Client: How can a helical binder grip a surface where oily side chains lie among charged ones? My target is bacterial ribosome-binding factor A.

The target sequence: MSFDRNKRISEEIKKIVSELIQKEIKDPRIPPFTSVTEVTTTKDHRYCNIYISFLDDGVDAEEALKGLNNAKGYIRREIGAQIKLHYTPEPVFKVDASMKNAMHLEKVIRELDIKQDSDEAKDEENDDEK

The starting two-helix minibinder: DIIEEIIEGLERLEKQIRDILDMIRFYKKEAEKSKSEEEKEEIEKKLKKAKKIFRRKKRRFIRLKRRLIKIIKRSSNQ

Consultant: It has to cover the oily groups without stranding charges away from water. Every structure and binding verdict here is computed, and none has experimental support.

Client: Binder Lys58 and Ile62, in helix 2, make no lasting target contact. Which way does K58L+I62M shift affinity?

Consultant: Sharply downward, by prediction. No reliable binding arrangement emerges, which the contacts do not explain.

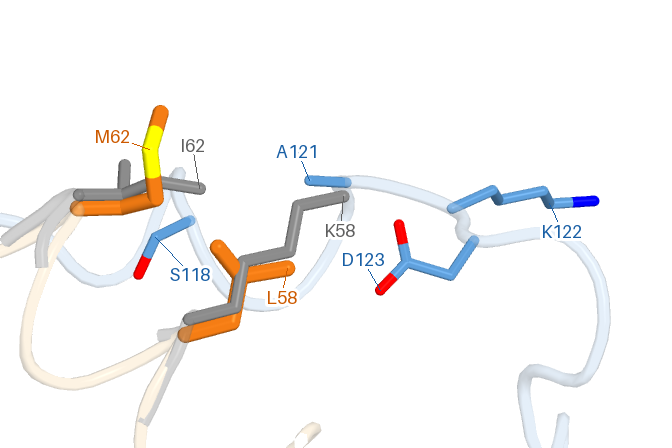
K58L+I62M is overlaid on the earlier pose near target Lys122 and Asp123, with old side chains gray, new ones orange and target residues blue. Throughout, dashed lines are the polar contacts of just the one model drawn; the text follows the consensus of the predictions, so the two can differ.

Client: Binder Arg12, in helix 1, lies against target Ser98 and Asn101. How does R12F change affinity?

Consultant: It probably raises it, making this variant the current lead. The binder shifts, and Phe12 meets target Ser98, Met99 and Ala102, a partly nonpolar patch that plausibly suits a ring better than a charge. Binder Arg67 also gains a salt bridge to target Asp113.

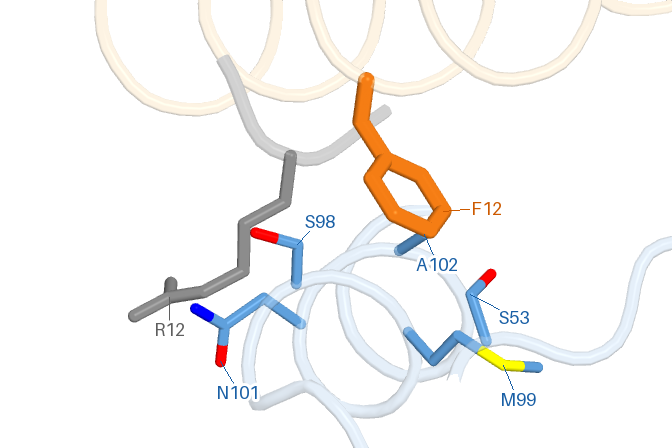
R12F is shown with target Ser98, Met99, Asn101 and Ala102.

Client: Binder Gly9 grazes target Leu105, Phe26 rests on target Gln22 and Lys23, and Arg63 has no steady partner. Is G9L+F26Y+R63F an improvement or a regression?

Consultant: Neither; it is predicted on par with the current lead. In a shifted pose, Leu9 reaches target Ala102 and Leu105, Tyr26 keeps the same neighbors, and Phe63 only brushes target Ile109.

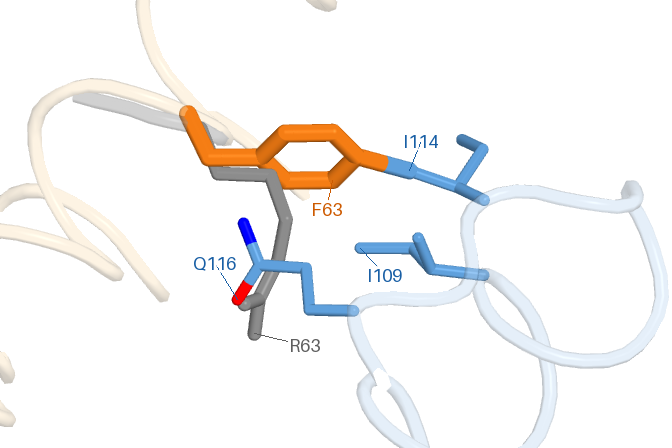
R63F is shown near target Ile109, Ile114 and Gln116, with the old binder overlaid on the new pose.

Client: In helix 2, Ala50 touches target Phe33, Ile53 touches target Phe33, Leu55 and Asp56, and Lys57 hydrogen-bonds to the target's Leu55 backbone. Does binding get worse or better with A50T+I53V+K57P?

Consultant: Much worse, most likely, with no dependable pose. Proline may disrupt the helix, though its effect is not isolated.

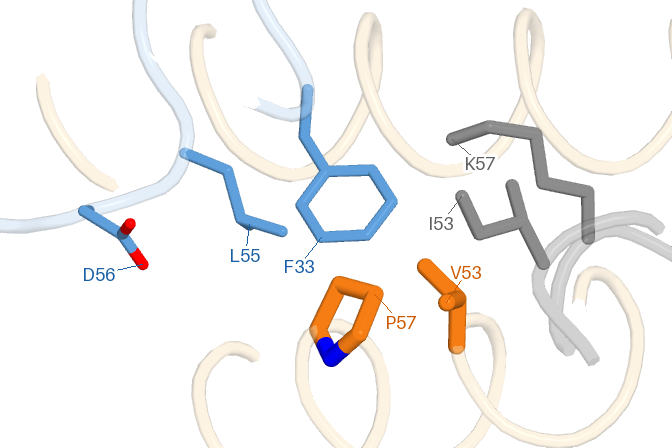
I53V+K57P is shown with target Phe33, Leu55 and Asp56.

Client: Binder Lys15 touches target Thr37, Glu42 has no steady partner, and Lys49 lies on target Phe33 while pairing with Asp56. Which way does K15N+E42I+K49R move affinity?

Consultant: Likely neither way, so the current lead stays. Arg49 preserves both interactions, and the contact lost at position 15 appears dispensable.

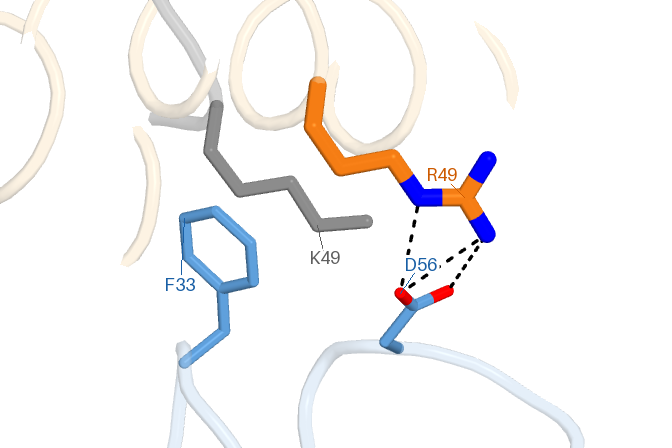
K49R is shown with target Phe33 and Asp56.

Client: Binder Gly9 still only skims target Leu105, and Arg63 remains unengaged. What does G9L+R63F do to affinity?

Consultant: It probably leaves it unchanged, and is not kept. Leu9 meets target Ala102 and Leu105, and Phe63 lies against target Arg110, so extra contact need not bring a gain.

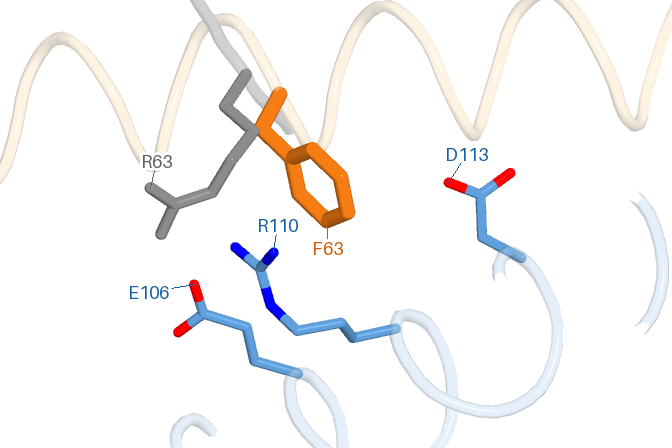
R63F is shown with target Glu106, Arg110 and Asp113.

Client: Binder Gln16 touches target Leu55, Phe26 touches target Gln22 and Lys23, and Arg63 is free. Is Q16V+F26Y+R63F a step forward or back?

Consultant: A predicted step forward, and it becomes the current lead. The pose shifts, setting Phe63 against target Glu106, Ile109 and Arg110, while Val16 and Tyr26 retain their partners. Nonpolar valine may suit target Leu55 better than an amide does, but no variant tests it alone.

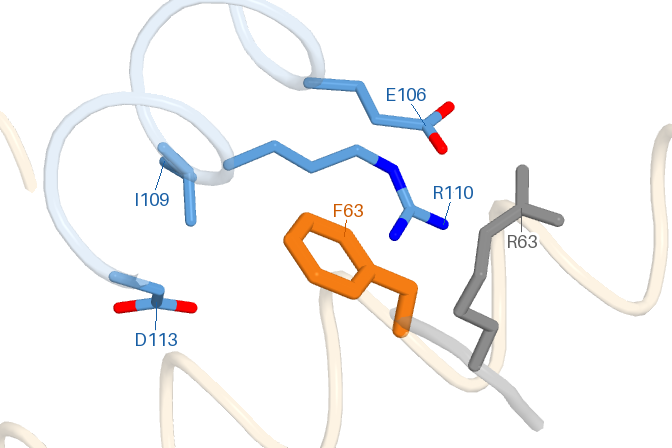
R63F is shown with target Glu106, Ile109 and Arg110.

Client: Binder Ile2 grazes target Leu105, and Phe63 sits on target Glu106, Ile109 and Arg110. Is binding worse or better with I2M+F63W?

Consultant: Worse, most likely. Trp63 keeps those neighbors, but Met2 makes no steady contact and binder Leu64 loses target Leu105. The larger ring may disturb nearby packing, although either replacement could be responsible.

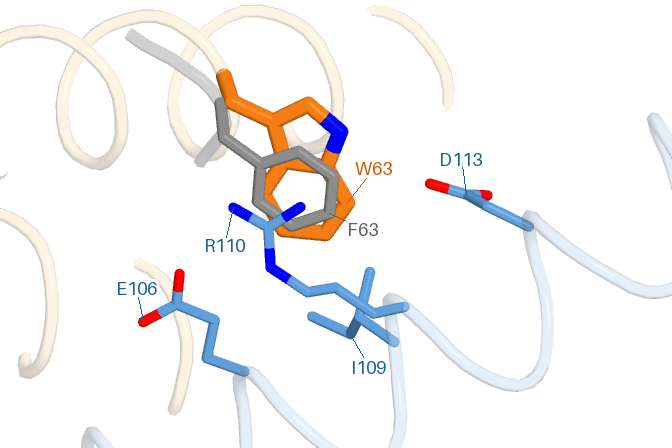
F63W is shown with target Glu106, Ile109 and Arg110.

Client: Binder Ile20 contacts target Phe33 and Leu55, while Leu47 has no steady partner. Where does I20L+L47V take affinity?

Consultant: It likely stays level, and the current lead stands. Leu20 keeps target Leu55 but loses Phe33, whose other binder partners may suffice.

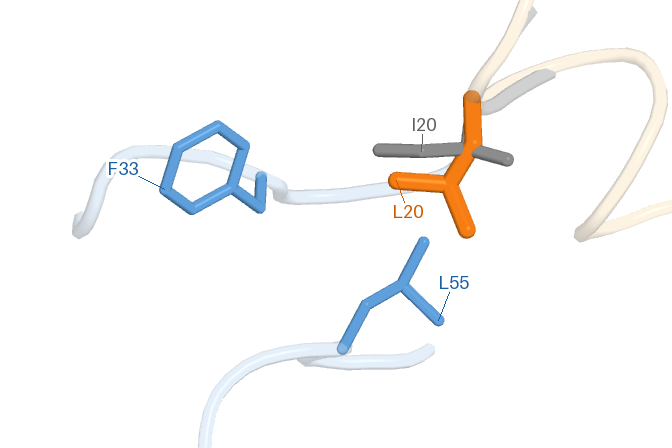
I20L is shown with target Phe33 and Leu55.

Client: Arg74, near the end of helix 2, hydrogen-bonds to target Gln116. How does R74S change affinity?

Consultant: Probably very little, so it is not adopted. The bond disappears, suggesting that it adds little, as is common where water competes for polar groups.

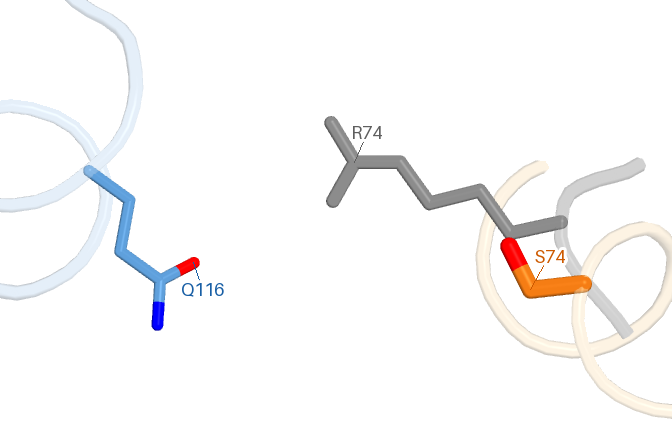
R74S is shown with target Gln116.

Client: Binder Lys49, Arg56 and Arg74 pair with target Asp56, Asp57 and Gln116, respectively. Is K49R+R56H+R74K an improvement or a regression?

Consultant: Neither, by prediction; the current lead remains. His56 and Lys74 lose contact, while Arg49 bridges to both target aspartates, perhaps compensating.

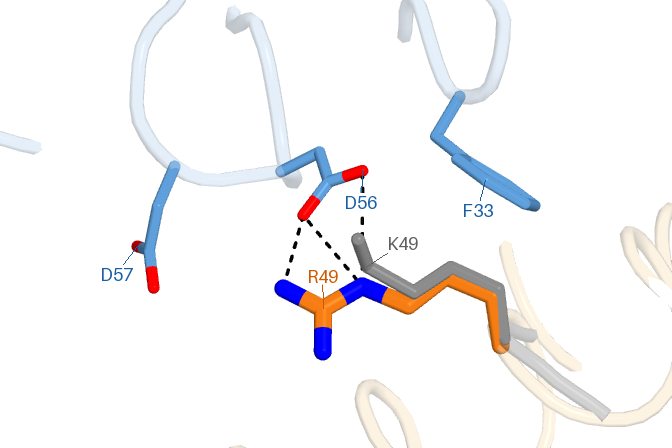
K49R is shown with target Phe33, Asp56 and Asp57.

Client: Binder Lys49 engages target Phe33 and Asp56. Does binding get worse or better with K49G?

Consultant: Far worse, most likely; no convincing complex forms. Glycine removes both the charge and the hydrocarbon stem that lysine and arginine share, and may also loosen the helix.

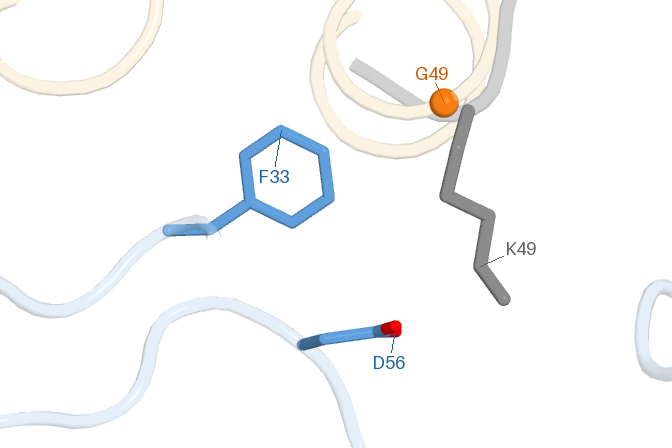
K49G is shown with target Phe33 and Asp56.

Client: Binder Glu5 touches target Leu105, Met23 touches target Phe33, and Arg60 meets target Met103 while pairing with Glu106. Which way does E5V+M23Y+R60N shift affinity?

Consultant: Steeply downward, by prediction, with no trustworthy pose. Tyrosine might crowd target Phe33, and asparagine cannot form the salt bridge, but these causes cannot be separated.

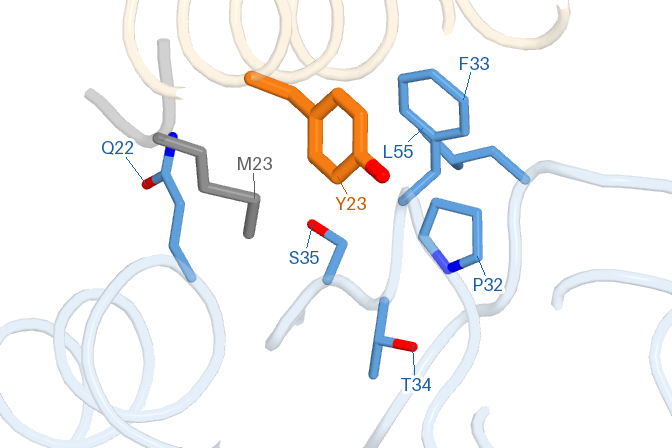
M23Y is shown with target Phe33, Ser35 and Leu55.

Client: Binder Tyr27 rests on target Phe33, while Arg60 and Phe63 cover the target helix around Glu106. How does Y27I+R60H+F63V change affinity?

Consultant: It probably lowers it greatly. The binder shifts, Ile27 hardly reaches target Phe33, and His60 and Val63 make no steady contact. The shorter side chains seem unable to span the gap.

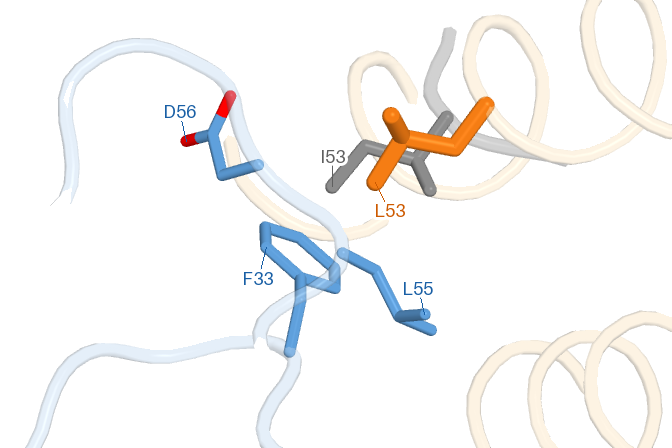
I53L is shown with target Phe33, Leu55 and Asp56.

Client: Binder Ile53 contacts target Phe33, Leu55 and Asp56. Is I53L, which precedes Y27I+R60H+F63V and starts from the same current lead, an improvement or a regression?

Consultant: A predicted regression. Leu53 loses target Asp56, and binder Arg60 loses target Met103. Since the two side chains are isomers, branching probably matters here.

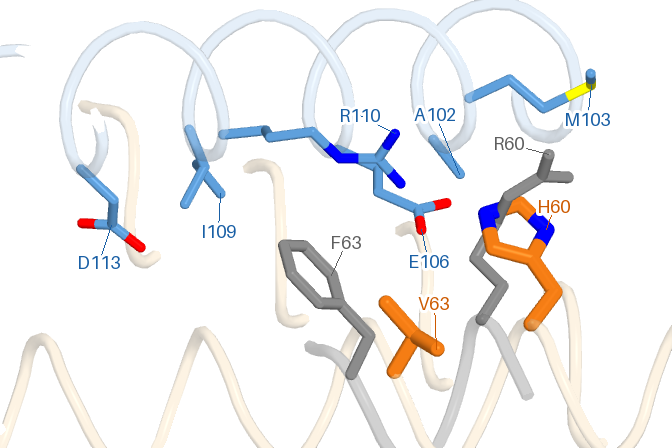
R60H+F63V is shown with target Met103, Glu106, Ile109 and Arg110.

Client: Binder Ala50 touches target Phe33, Arg56 pairs with target Asp57, and Phe63 covers target Glu106, Ile109 and Arg110. Is binding worse or better with A50G+R56E+F63R?

Consultant: Most likely neither, so it is not kept. Gly50 only skims target Phe33, and Glu56 and Arg63 approach like charges on target Asp57 and Arg110. A new salt bridge from Arg63 to target Glu106 may help offset this.

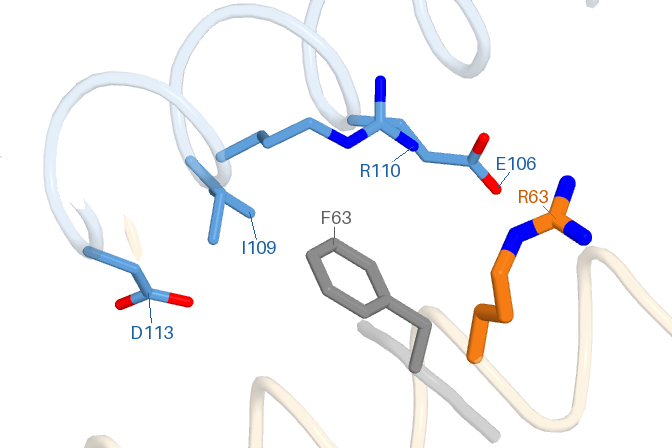
F63R is shown with target Glu106, Ile109 and Arg110.

Client: Binder Ala50 and Ile53 both lie against target Phe33. Which way does A50L+I53R move affinity?

Consultant: It likely drops heavily, and no reliable pose remains. Added bulk and a charge probably fit poorly against target Phe33 and Leu55.

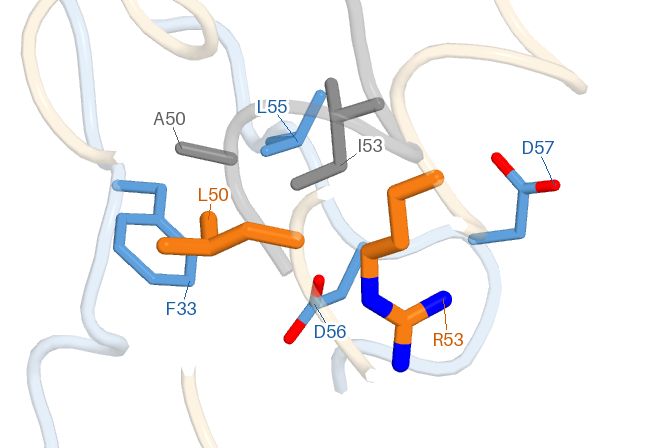
A50L+I53R is shown with target Phe33, Leu55, Asp56 and Asp57.

Client: Binder Lys49 engages target Phe33 and Asp56, and Arg67 touches target Ile109 while pairing with Asp113. How does K49R+R67A change affinity?

Consultant: It probably raises it, and both replacements are kept. Arg49 retains its contacts and adds packing against target Asp56, while Ala67 keeps target Ile109 without the salt bridge. Closer packing and alanine's preference for helices may contribute, but neither replacement is tested alone.

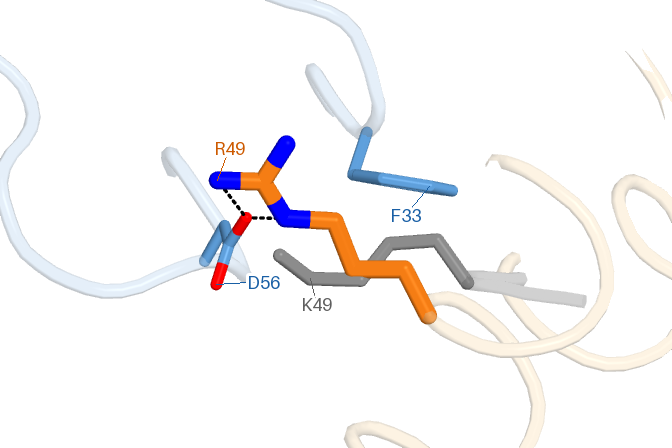
K49R is shown with target Phe33 and Asp56.

Client: Which design comes out best overall?

Consultant: The one carrying R12F+Q16V+F26Y+K49R+R63F+R67A, predicted to bind far better than the start.

Its sequence: DIIEEIIEGLEFLEKVIRDILDMIRYYKKEAEKSKSEEEKEEIEKKLKRAKKIFRRKKRRFIFLKRALIKIIKRSSNQ

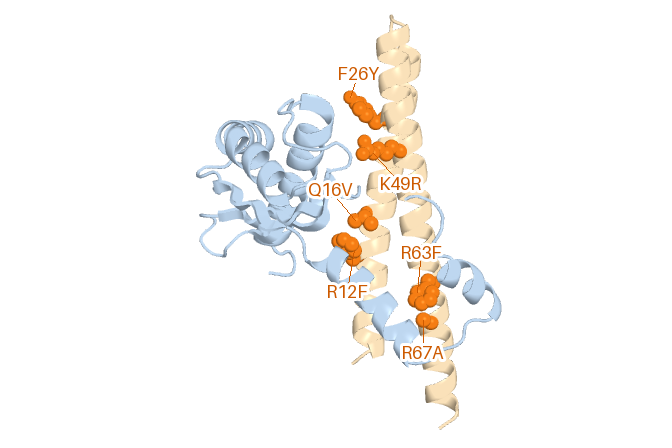
The final complex shows the target in pale blue and the binder in pale orange, with side chains that differ from the start as orange spheres.

Client: What does this target want from a binder?

Consultant: The predictions favor a largely nonpolar cover over target Phe33 and Leu55, built from binder Val16, Ile20, Met23, Tyr27, a small residue at 50, and isoleucine rather than leucine at 53. Beside it, position 49 needs a long positive side chain for target Asp56. They also favor binder Phe12 near target Met99, with Arg60 and Phe63 around target Glu106, though the evidence for those two comes from combined replacements.

The polar contacts of binder positions 56, 67 and 74 look dispensable. The predictions argue against glycine at 49 and, less directly, against proline within helix 2, bulk or charge at 50 and 53, and shortening 27, 60 and 63 together.